# Side-chain edits in a minibinder against a NifB/NifX family protein

The target is a NifB/NifX family molybdenum-iron cluster-binding protein from Eubacteriales.

Target sequence: MKICISSTMDKEGAIADKRFGRCPYYAIYDQATKDYHFIENEGLAEAHGAGLKAAQTMVDQGVQVVITGNVGPNALRVLDAGHIKTFAMKGNKVEDQIKYYQAGELKEITTPGAPHGGKGRNGFGHQR

Starting binder sequence: DEELIEMILRMLEFGFQKLKKAKTEEEKKFYRAAIHEIIYFLMDVEEAIAEKDSEKIKRAIIKFKKVSKRELKKVSKKLYEEYEKELKEYLSQ

The predicted pose of the binder on its target:
């Protein structure tokens, strides 16, 4: 099973990034080998559809679980259609997310985050 | 248009169902390609809606039909013909 964590950097000591579509890197953890590999987020250059491009990347990578903070509404619907479960990250280190996931400590994301942060309110129940 | 986005999401659901049931590597390759094209279609439609450009929506539909047919037939002409029939049936329900 492959697990993706949205990441600020391309190394294991990385800080996780809360943004699924706009993080600079994805950390892909393979539970069978217990190895990470990192890929760049190809969708960062897109003016639109970054979250959908990210979802496409998860499908292409064979990812079954995503650990992140915020997922746009259509990106979440694509992940759900692909049976890719999405969980809210806990704390701030990429390497800790696997421990939390395996311990059953992460909460599933079932509602999308707000696509615009300009309202001054959280888009879903997630707080900073 | 919300109705168009819902239809595209139903197309994705169908593609993922077929991929899950796929038994051969040819089938898996084909349905991954189909899903890939549908996601590009959704991206194009979202962009057109964000720009409030109804002509761009029409062009996205035309582009999707032409490109997906071409690319999927490259993978398997037989599976493409079956896919087209089954998808039309799925969407009519």
């Amino acid at each position: 099973m492959k697990i993706c964590i949205s990441s600020t950097m391309d190394k294991e000591g990385a800080i996780a990034d809360k943004r699924f579509g706009r993080c600079p890197y994805y950390a892909i953890y393979d539970q069978a080998t217990k190895d990470y590999h990192f890929i760049e987020n190809e969708g960062l250059a897109e003016a639109h559809g970054a979250g959908l491009k990210a979802a496409q990347t998860m499908v292409d990578q064979g990812v079954q679980v995503v650990i992140t903070g915020n997922v746009g509404p259509n990106a979440l619907r694509v992940l759900d259609a692909g049976h890719i479960k999405t969980f809210a990250m806990k704390g701030n280190k990429v390497e800790d997310q696997i421990k939390y996931y395996q311990a059953g400590e992460l909460k599933e994301i079932t509602t999308p985050g707000a696509p615009h942060g300009g309202k001054g309110r959280n888009g879903f129940g997630h707080q900073r | 248009d919300e109705e168009l986005i819902e239809m595209i999401l139903r197309m994705l659901e169908f593609g993922f169902q077929k991929l899950k049931k796929a038994k051969t590597e040819e089938e898996k390759k084909f349905y991954r390609a189909a899903i890939h094209e549908i996601i590009y279609f959704l991206m194009d439609v979202e962009e057109a809606i964000a720009e409030k450009d109804s002509e761009k929506i029409k062009r996205a539909i035309i582009k999707f039909k032409k490109v997906s047919k071409r690319e999927l037939k490259k993978v398997s002409k037989k599976l493409y013909e079956e896919y087209e029939k089954e998808l039309k049936e799925y969407l009519s329900q």

All structures and changes in binding described here are computational predictions, and none has been checked by experiment.

## 1. L9K

Leu9, on the binder's first helix, lies against the target's Arg77. Replacing it with lysine is predicted to be strongly deleterious, and the starting design remains the parent. The mutant cannot be placed reliably on the target, so there are no new contacts to inspect. Leucine probably rests on the hydrocarbon part of the arginine, whereas lysine would bring two positive charges together.

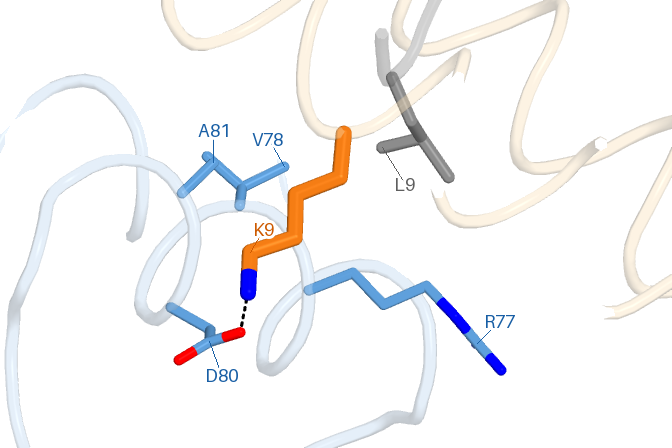
The L9K edit, with the old side chain in gray, the new one in orange, and target residues Arg77, Val78, Asp80 and Ala81 in blue. Only one of the repeated predictions is pictured each time, with dashes for its possible hydrogen bonds; the text counts only contacts that most of the models share.

## 2. E6V/F16Q/E47D

On binder helix 1, Glu6 forms a salt bridge with target Arg77, and Phe16 covers target Val59, Ala81 and Gly82. On helix 2, Glu47 leans on target His48. Editing all three is predicted to diminish binding sharply, and the mutant is dropped. No dependable complex emerges. A polar glutamine on a nonpolar patch is a plausible cause, but its effect cannot be separated from the removal of Glu6 or the shortening of Glu47.

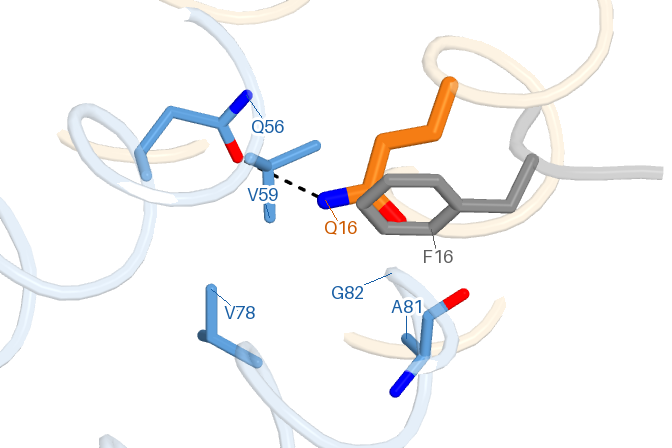
The F16Q edit with target residues Gln56, Val59, Val78, Ala81 and Gly82.

## 3. E46H

The binder's Glu46, on helix 2, touches target Leu52 and Asn74 and hydrogen-bonds to the latter. With histidine here the predicted effect is negative, so the glutamate stays. His46 still touches and hydrogen-bonds to Asn74 but leaves Leu52. Elsewhere, binder Phe16 reaches target Val78, and binder Ile39 reaches Leu52. These contacts do not clearly explain the loss, although a rigid ring may be harder to accommodate than a flexible chain.

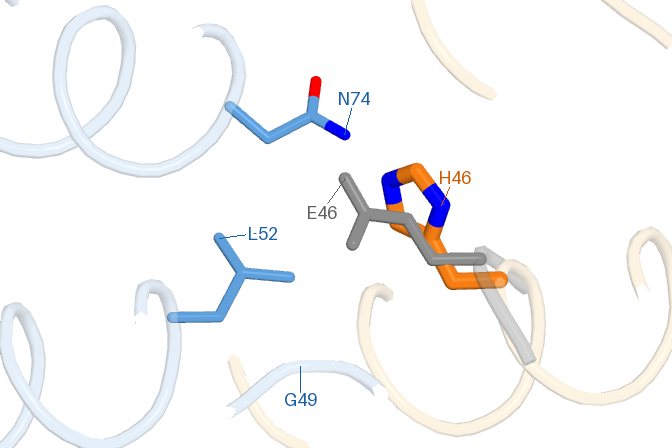
The E46H edit beside target Gly49, Leu52 and Asn74.

## 4. L12A/L42K/E51M

Binder Leu12 on helix 1 sits against target Val78, and Leu42 on helix 2 against target Leu52, while binder Glu51 only grazes target His48. The combination is predicted to be highly deleterious and is not kept. The model finds no convincing way to dock it. Trimming one leucine and giving the other position a charge probably undermines nonpolar packing on both helices, though no single edit can be blamed.

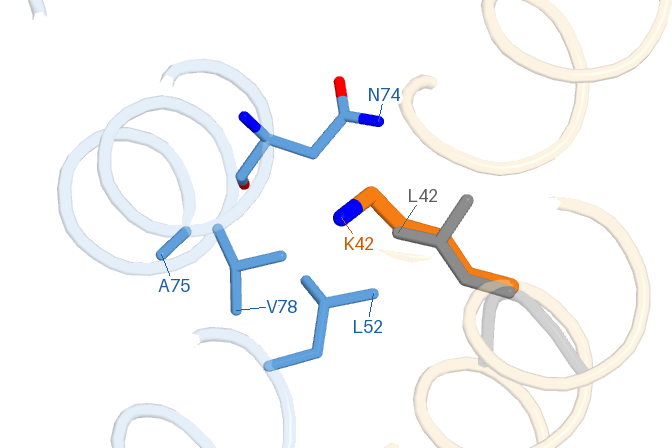
The L42K edit, with the mutant laid onto the parent's pose, near target Leu52, Asn74, Ala75 and Val78.

## 5. F16T

This edit puts threonine in place of binder Phe16, whose ring spans target Val59, Ala81 and Gly82. It is predicted to diminish binding, and the parent stands. The binder adopts a different pose, in which Thr16 touches Ala81 and hydrogen-bonds to its backbone. In this parent, that bond is apparently a poor exchange for the ring's broad coverage.

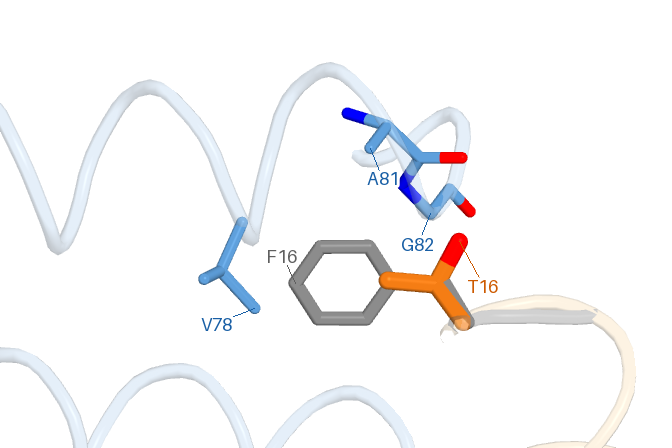
The F16T edit, with the old binder laid onto the new pose, and target Val78, Ala81 and Gly82.

## 6. Y40D

Tyr40, in the middle of binder helix 2, rests on target Gln56. Aspartate here is predicted to boost binding, and this mutant becomes the parent.

Asp40 hydrogen-bonds to Gln56. Nearby, binder Ile35 now meets target Val59, and binder Ile39 meets target Leu52. In exchange, binder Glu6 loses its salt bridge to target Arg77, and binder Glu46 no longer packs against Leu52. A short hydrogen-bond acceptor seems to suit the glutamine amide better than a bulky ring does, and may let the neighboring isoleucines settle onto the target.

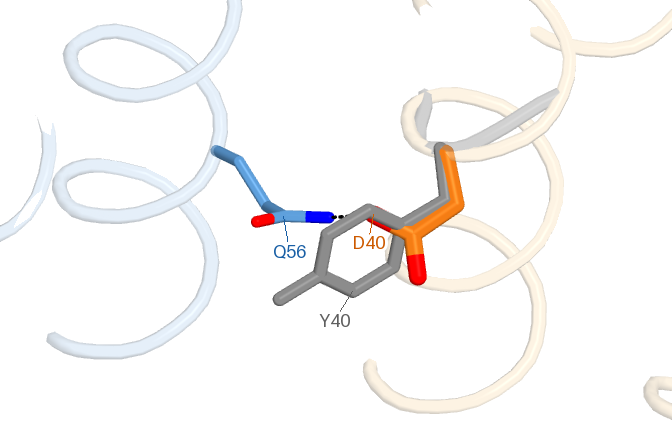
The Y40D edit and target Gln56, with the old binder laid onto the new pose.

## 7. F16I

In the new parent, binder Phe16 still lies over target Val59, Ala81 and Gly82. The predicted effect of isoleucine is strongly negative, and the edit is discarded.

Ile16 keeps Ala81 and Gly82 but misses Val59, and the binder shifts. Its Ile35 also leaves Val59, while His36 loses its backbone hydrogen bond with target Gln56. Binder Asp40 trades Gln56 for a salt bridge with target Lys53, and binder Met43 picks up the target's Glu46. Being hydrophobic is evidently not enough here: the shorter, branched side chain seems to change how helix 2 is seated.

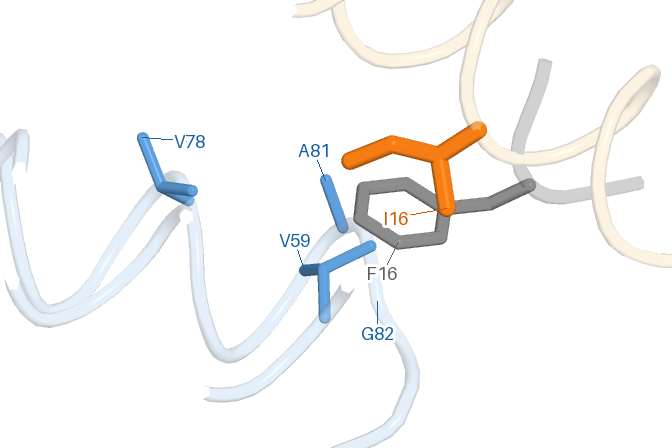
The F16I edit facing target Val59, Val78, Ala81 and Gly82.

## 8. H36G/D40H/M43K

All three edits fall along one face of binder helix 2. His36 lies against target Gln56, makes a backbone hydrogen bond with it, and also hydrogen-bonds to target Asp60. Asp40 bonds to Gln56, and Met43 rests on target Leu52 and Lys53. Together the edits are predicted to diminish binding greatly, so none is carried forward.

Gly36 hardly reaches Gln56, although His40 retains a hydrogen bond to it. Lys43 touches target Gly49 and forms a salt bridge with the target's Glu46, and binder Glu6 pairs with target Arg77 again. The added ion pairs probably cannot replace what His36 and Met43 supplied, but the individual costs are unresolved.

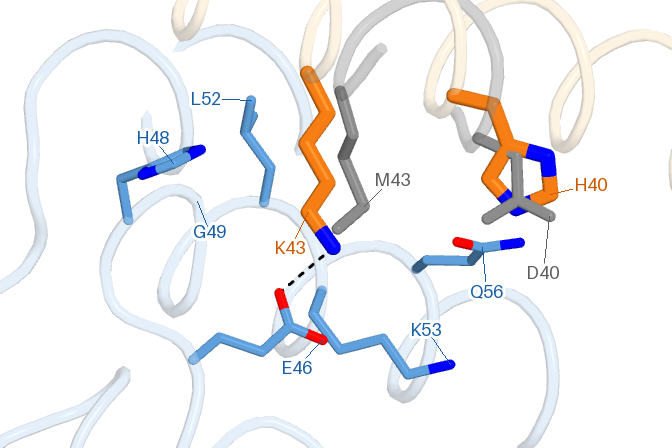
The M43K and D40H edits with target Glu46, His48, Gly49, Leu52, Lys53 and Gln56.

## 9. L12I

Binder Leu12 makes only glancing contact with target Val78 in this parent. Swapping it for isoleucine is predicted to be neutral, and the parent is unchanged. Ile12 sits more fully against Val78, but the extra contact between similar nonpolar groups appears to be worth little in this setting.

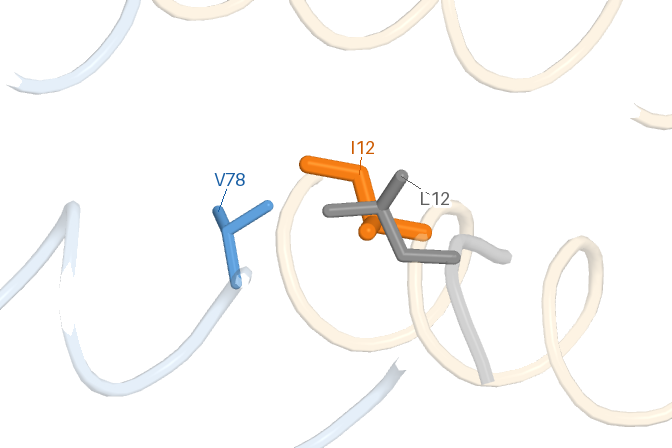
The L12I edit next to target Val78.

## 10. K29S

Lys29, early in binder helix 2, has no persistent contact with the target. The predicted effect of serine is negligible, and lysine is retained. Ser29 does not engage the target either, which probably explains the tolerance. The salt bridge from binder Glu6 to target Arg77 reappears without evident benefit.

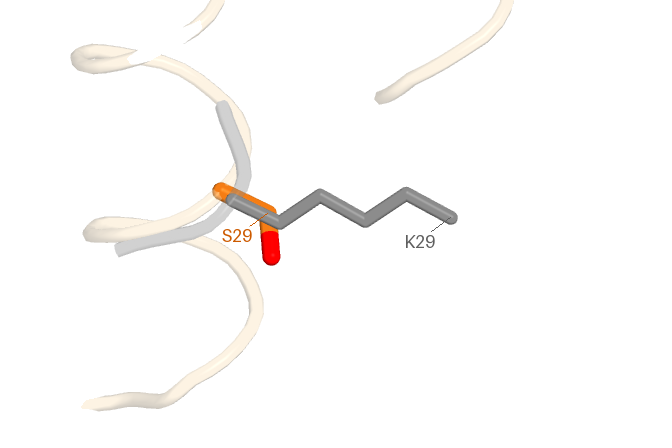
The K29S edit, with no target residue close enough to be drawn.

## 11. F16Y

Tyrosine adds just a hydroxyl to binder Phe16, the ring on target Val59, Ala81 and Gly82. The edit is predicted to be severely deleterious and is set aside. Tyr16 keeps those contacts and even adds a hydrogen bond to the backbone of target Val78, so the contacts do not account for the result. One possibility is that stripping water from the hydroxyl costs more than the bond returns.

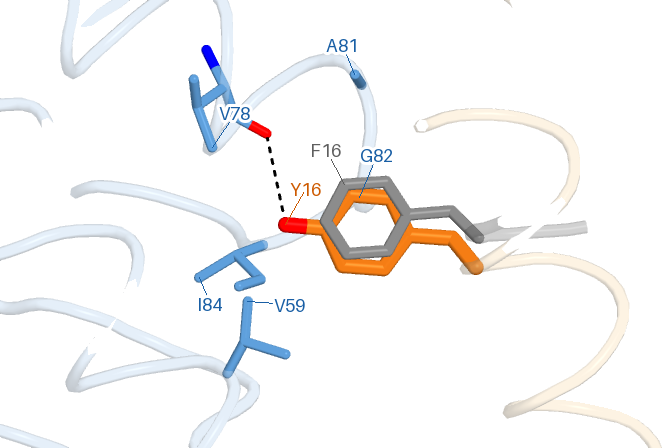
The F16Y edit among target Val59, Val78, Ala81, Gly82 and Ile84.

## 12. E46N

In the current parent, binder Glu46 hydrogen-bonds to target Asn74. Asparagine is predicted to leave binding about the same, and it is not adopted. The shorter Asn46 only brushes target Leu52 and Asn74. The lost hydrogen bond seems to contribute little, perhaps because water satisfies both partners just as well.

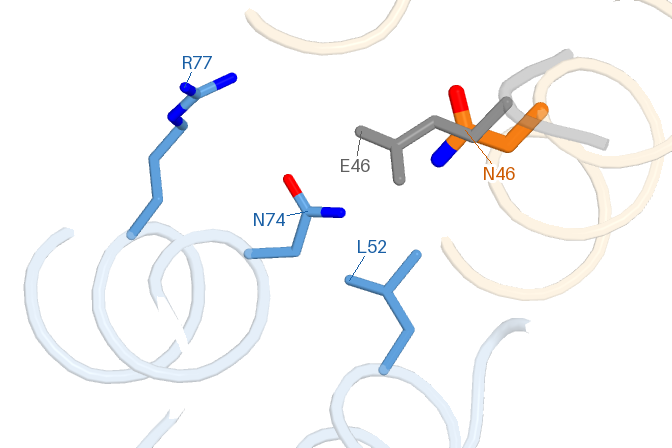
The E46N edit with target Leu52, Asn74 and Arg77.

## 13. E46S

The same binder glutamate, the partner of target Asn74, now becomes serine. This is predicted to be neutral, leaving the Y40D mutant as the parent. Ser46 has only marginal contact with target Leu52 and no bond to Asn74. Since both small polar residues are tolerated, the earlier histidine penalty may reflect the ring's bulk or shape, though it arose in a different parent.

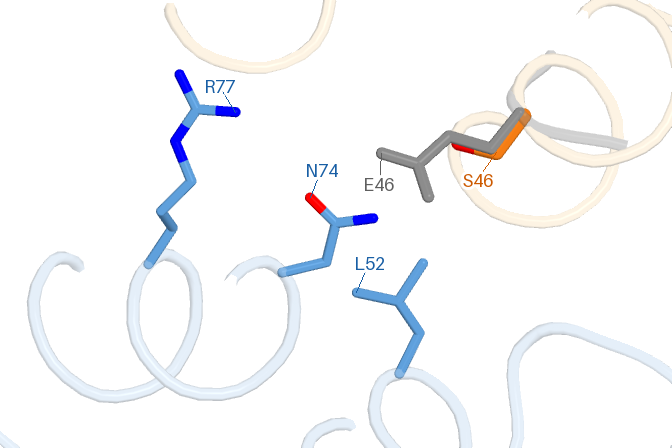
The E46S edit near target Leu52, Asn74 and Arg77.

## 14. L9I/F16E/R32L

Binder Leu9 contacts target Arg77, and binder Phe16 covers target Val59, Ala81 and Gly82. Arg32, on helix 2, skims target Val59, Asp60 and Gly62. For the three edits together, the predicted effect is large and negative, and the parent is kept. The bound arrangement is too uncertain to interpret. A carboxylate on the nonpolar patch is the likeliest culprit, but the other edits may contribute.

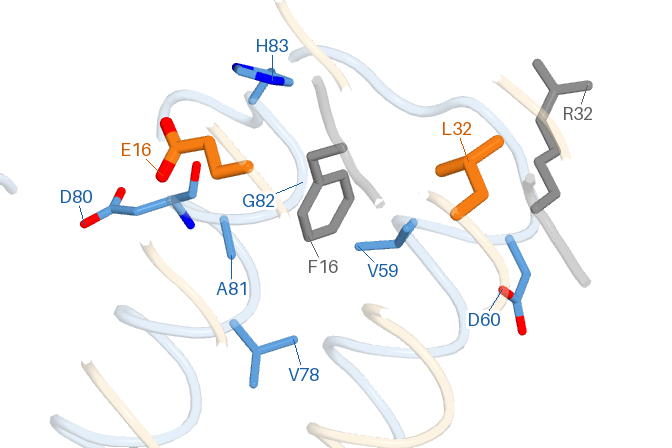
The F16E and R32L edits with target Val59, Asp60, Val78, Asp80, Ala81, Gly82 and His83.

## 15. L9Y/F16A/K20E

These edits run along binder helix 1. Leu9 touches target Arg77, Phe16 lies on target Val59, Ala81 and Gly82, and Lys20 has no lasting partner on the target. The set is predicted to be beneficial, and all three edits join Y40D in the new parent.

Tyr9 spans target Arg77 and Val78, Ala16 sits against target Gly82 and His83, and Glu20 both touches and hydrogen-bonds to His83. Binder Glu6 regains its salt bridge with Arg77, and binder Leu12 reaches Ala81. On helix 2, Ile39 gives up target Leu52, and Glu46 loses its bond to target Asn74.

Every earlier mutant lacking Phe16 is predicted to diminish binding, so context appears to matter. A small residue may let helix 1 approach His83 while positions 9 and 20 supply contacts on either side. The credit belongs to the combination, since none of these edits is tested alone.

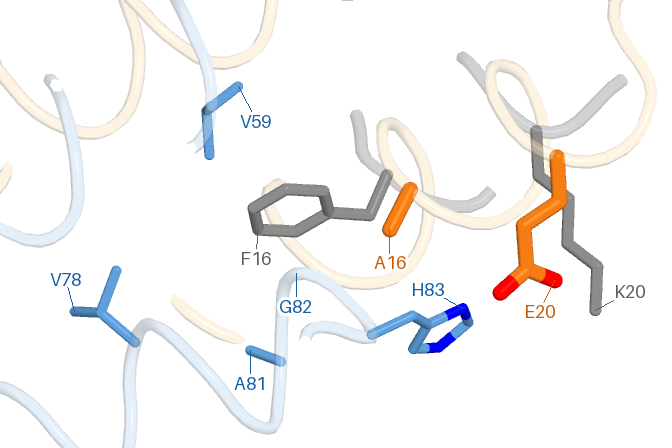
The F16A and K20E edits with target Val59, Val78, Ala81, Gly82 and His83.

## 16. A16V

Binder Ala16 now rests on target Gly82 and His83, where a target helix gives way to a loop. Enlarging it to valine is predicted to be neutral, so alanine stays. Val16 has the same partners, while binder His36 adds a hydrogen bond to target Gln56 and binder Glu46 touches target Leu52. There seems to be room for a slightly larger side chain here, but no reward for it.

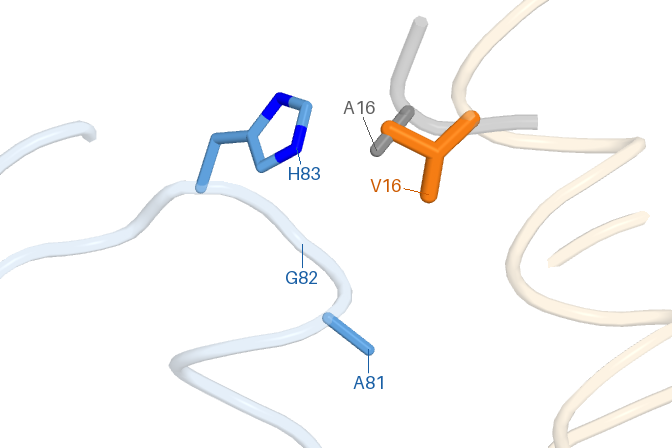
The A16V edit beside target Ala81, Gly82 and His83.

## 17. D40Y

This edit restores tyrosine in place of binder Asp40, which hydrogen-bonds to target Gln56. The reversal is predicted to be deleterious, and aspartate is retained. Tyr40 lies against Gln56 and hydrogen-bonds to target Lys53 instead, while binder Leu12 loses target Ala81. Aspartate is thus favored over tyrosine in two backgrounds, which supports the idea that a compact partner for Gln56 helps seat the binder.

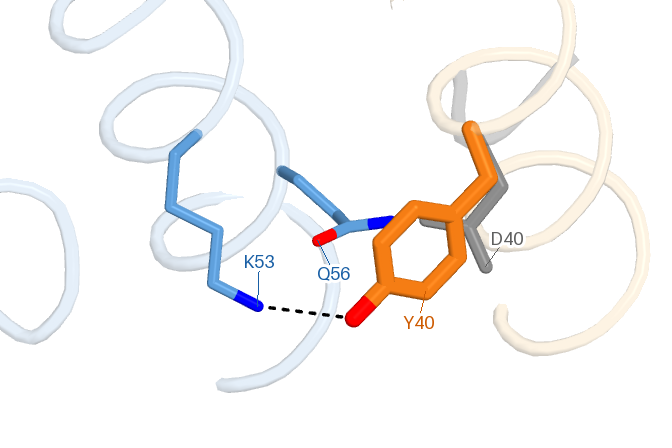
The D40Y edit with target Lys53 and Gln56.

## 18. L12I

In this parent, binder Leu12 touches both Val78 and Ala81 of the target. Isoleucine is predicted to boost binding, and the edit is kept. Ile12 packs against Ala81 alone, so the contacts do not explain the gain. The same edit is neutral in mutant 9, which suggests that isoleucine's shape becomes useful once the surrounding face of helix 1 has changed.

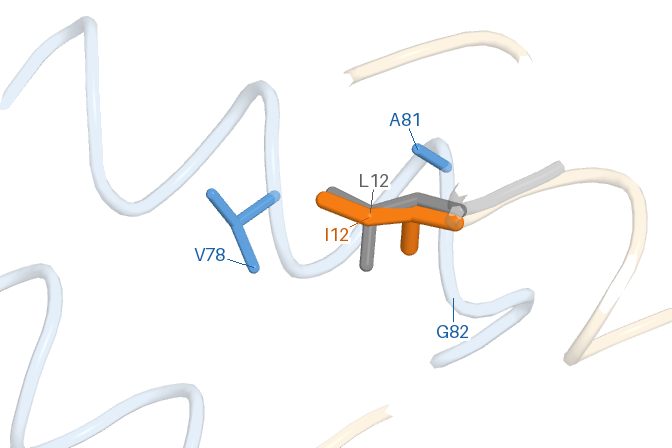
The L12I edit with target Val78, Ala81 and Gly82.

## What the predictions favor

The best design overall is mutant 18, which carries L9Y/L12I/F16A/K20E/Y40D. Its interface is modelled with confidence, and relative to the start the predicted effect is strongly positive.

Final binder sequence: DEELIEMIYRMIEFGAQKLEKAKTEEEKKFYRAAIHEIIDFLMDVEEAIAEKDSEKIKRAIIKFKKVSKRELKKVSKKLYEEYEKELKEYLSQ

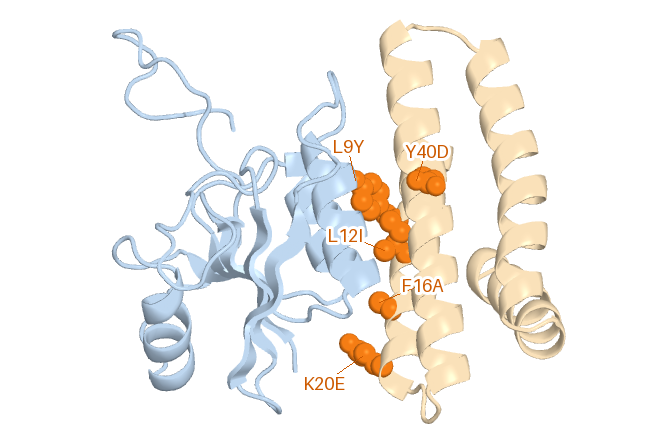
The whole final complex, with the target in pale blue, the binder in pale orange and the side chains that differ from the start as orange spheres.

On binder helix 2, the predictions favor polar contacts flanked by nonpolar packing. His36 hydrogen-bonds to target Gln56 and Asp60, and the short Asp40 also bonds to Gln56. Around them, Ile35 meets target Val59, Ile39 meets target Gln56 and Val78, and Leu42 and Met43 cover target Leu52, with Met43 extending to target Lys53. Arg32 rests on target Gly62. Of these binder positions, only 40 is tested by single edits.

On helix 1, the favored residues work as a set: aromatic Tyr9 over target Arg77 and Val78, branched Ile12 on target Ala81, a small alanine or valine at 16 against target Gly82 and His83, and Glu13 and Glu20 hydrogen-bonding to His83. Binder Glu6 pairs with Arg77, though that bridge comes and goes without tracking the outcome. Binder position 29 tolerates serine, and position 46 tolerates serine or asparagine.

The predictions argue against lysine at binder position 9, tyrosine at 40 and histidine at 46. With less certainty, because the edits come in groups, they also disfavor removing His36 or putting lysine at 42 or 43. Where Phe16 covers the target's nonpolar patch, they favor leaving it in place unless its neighbors along the helix change with it.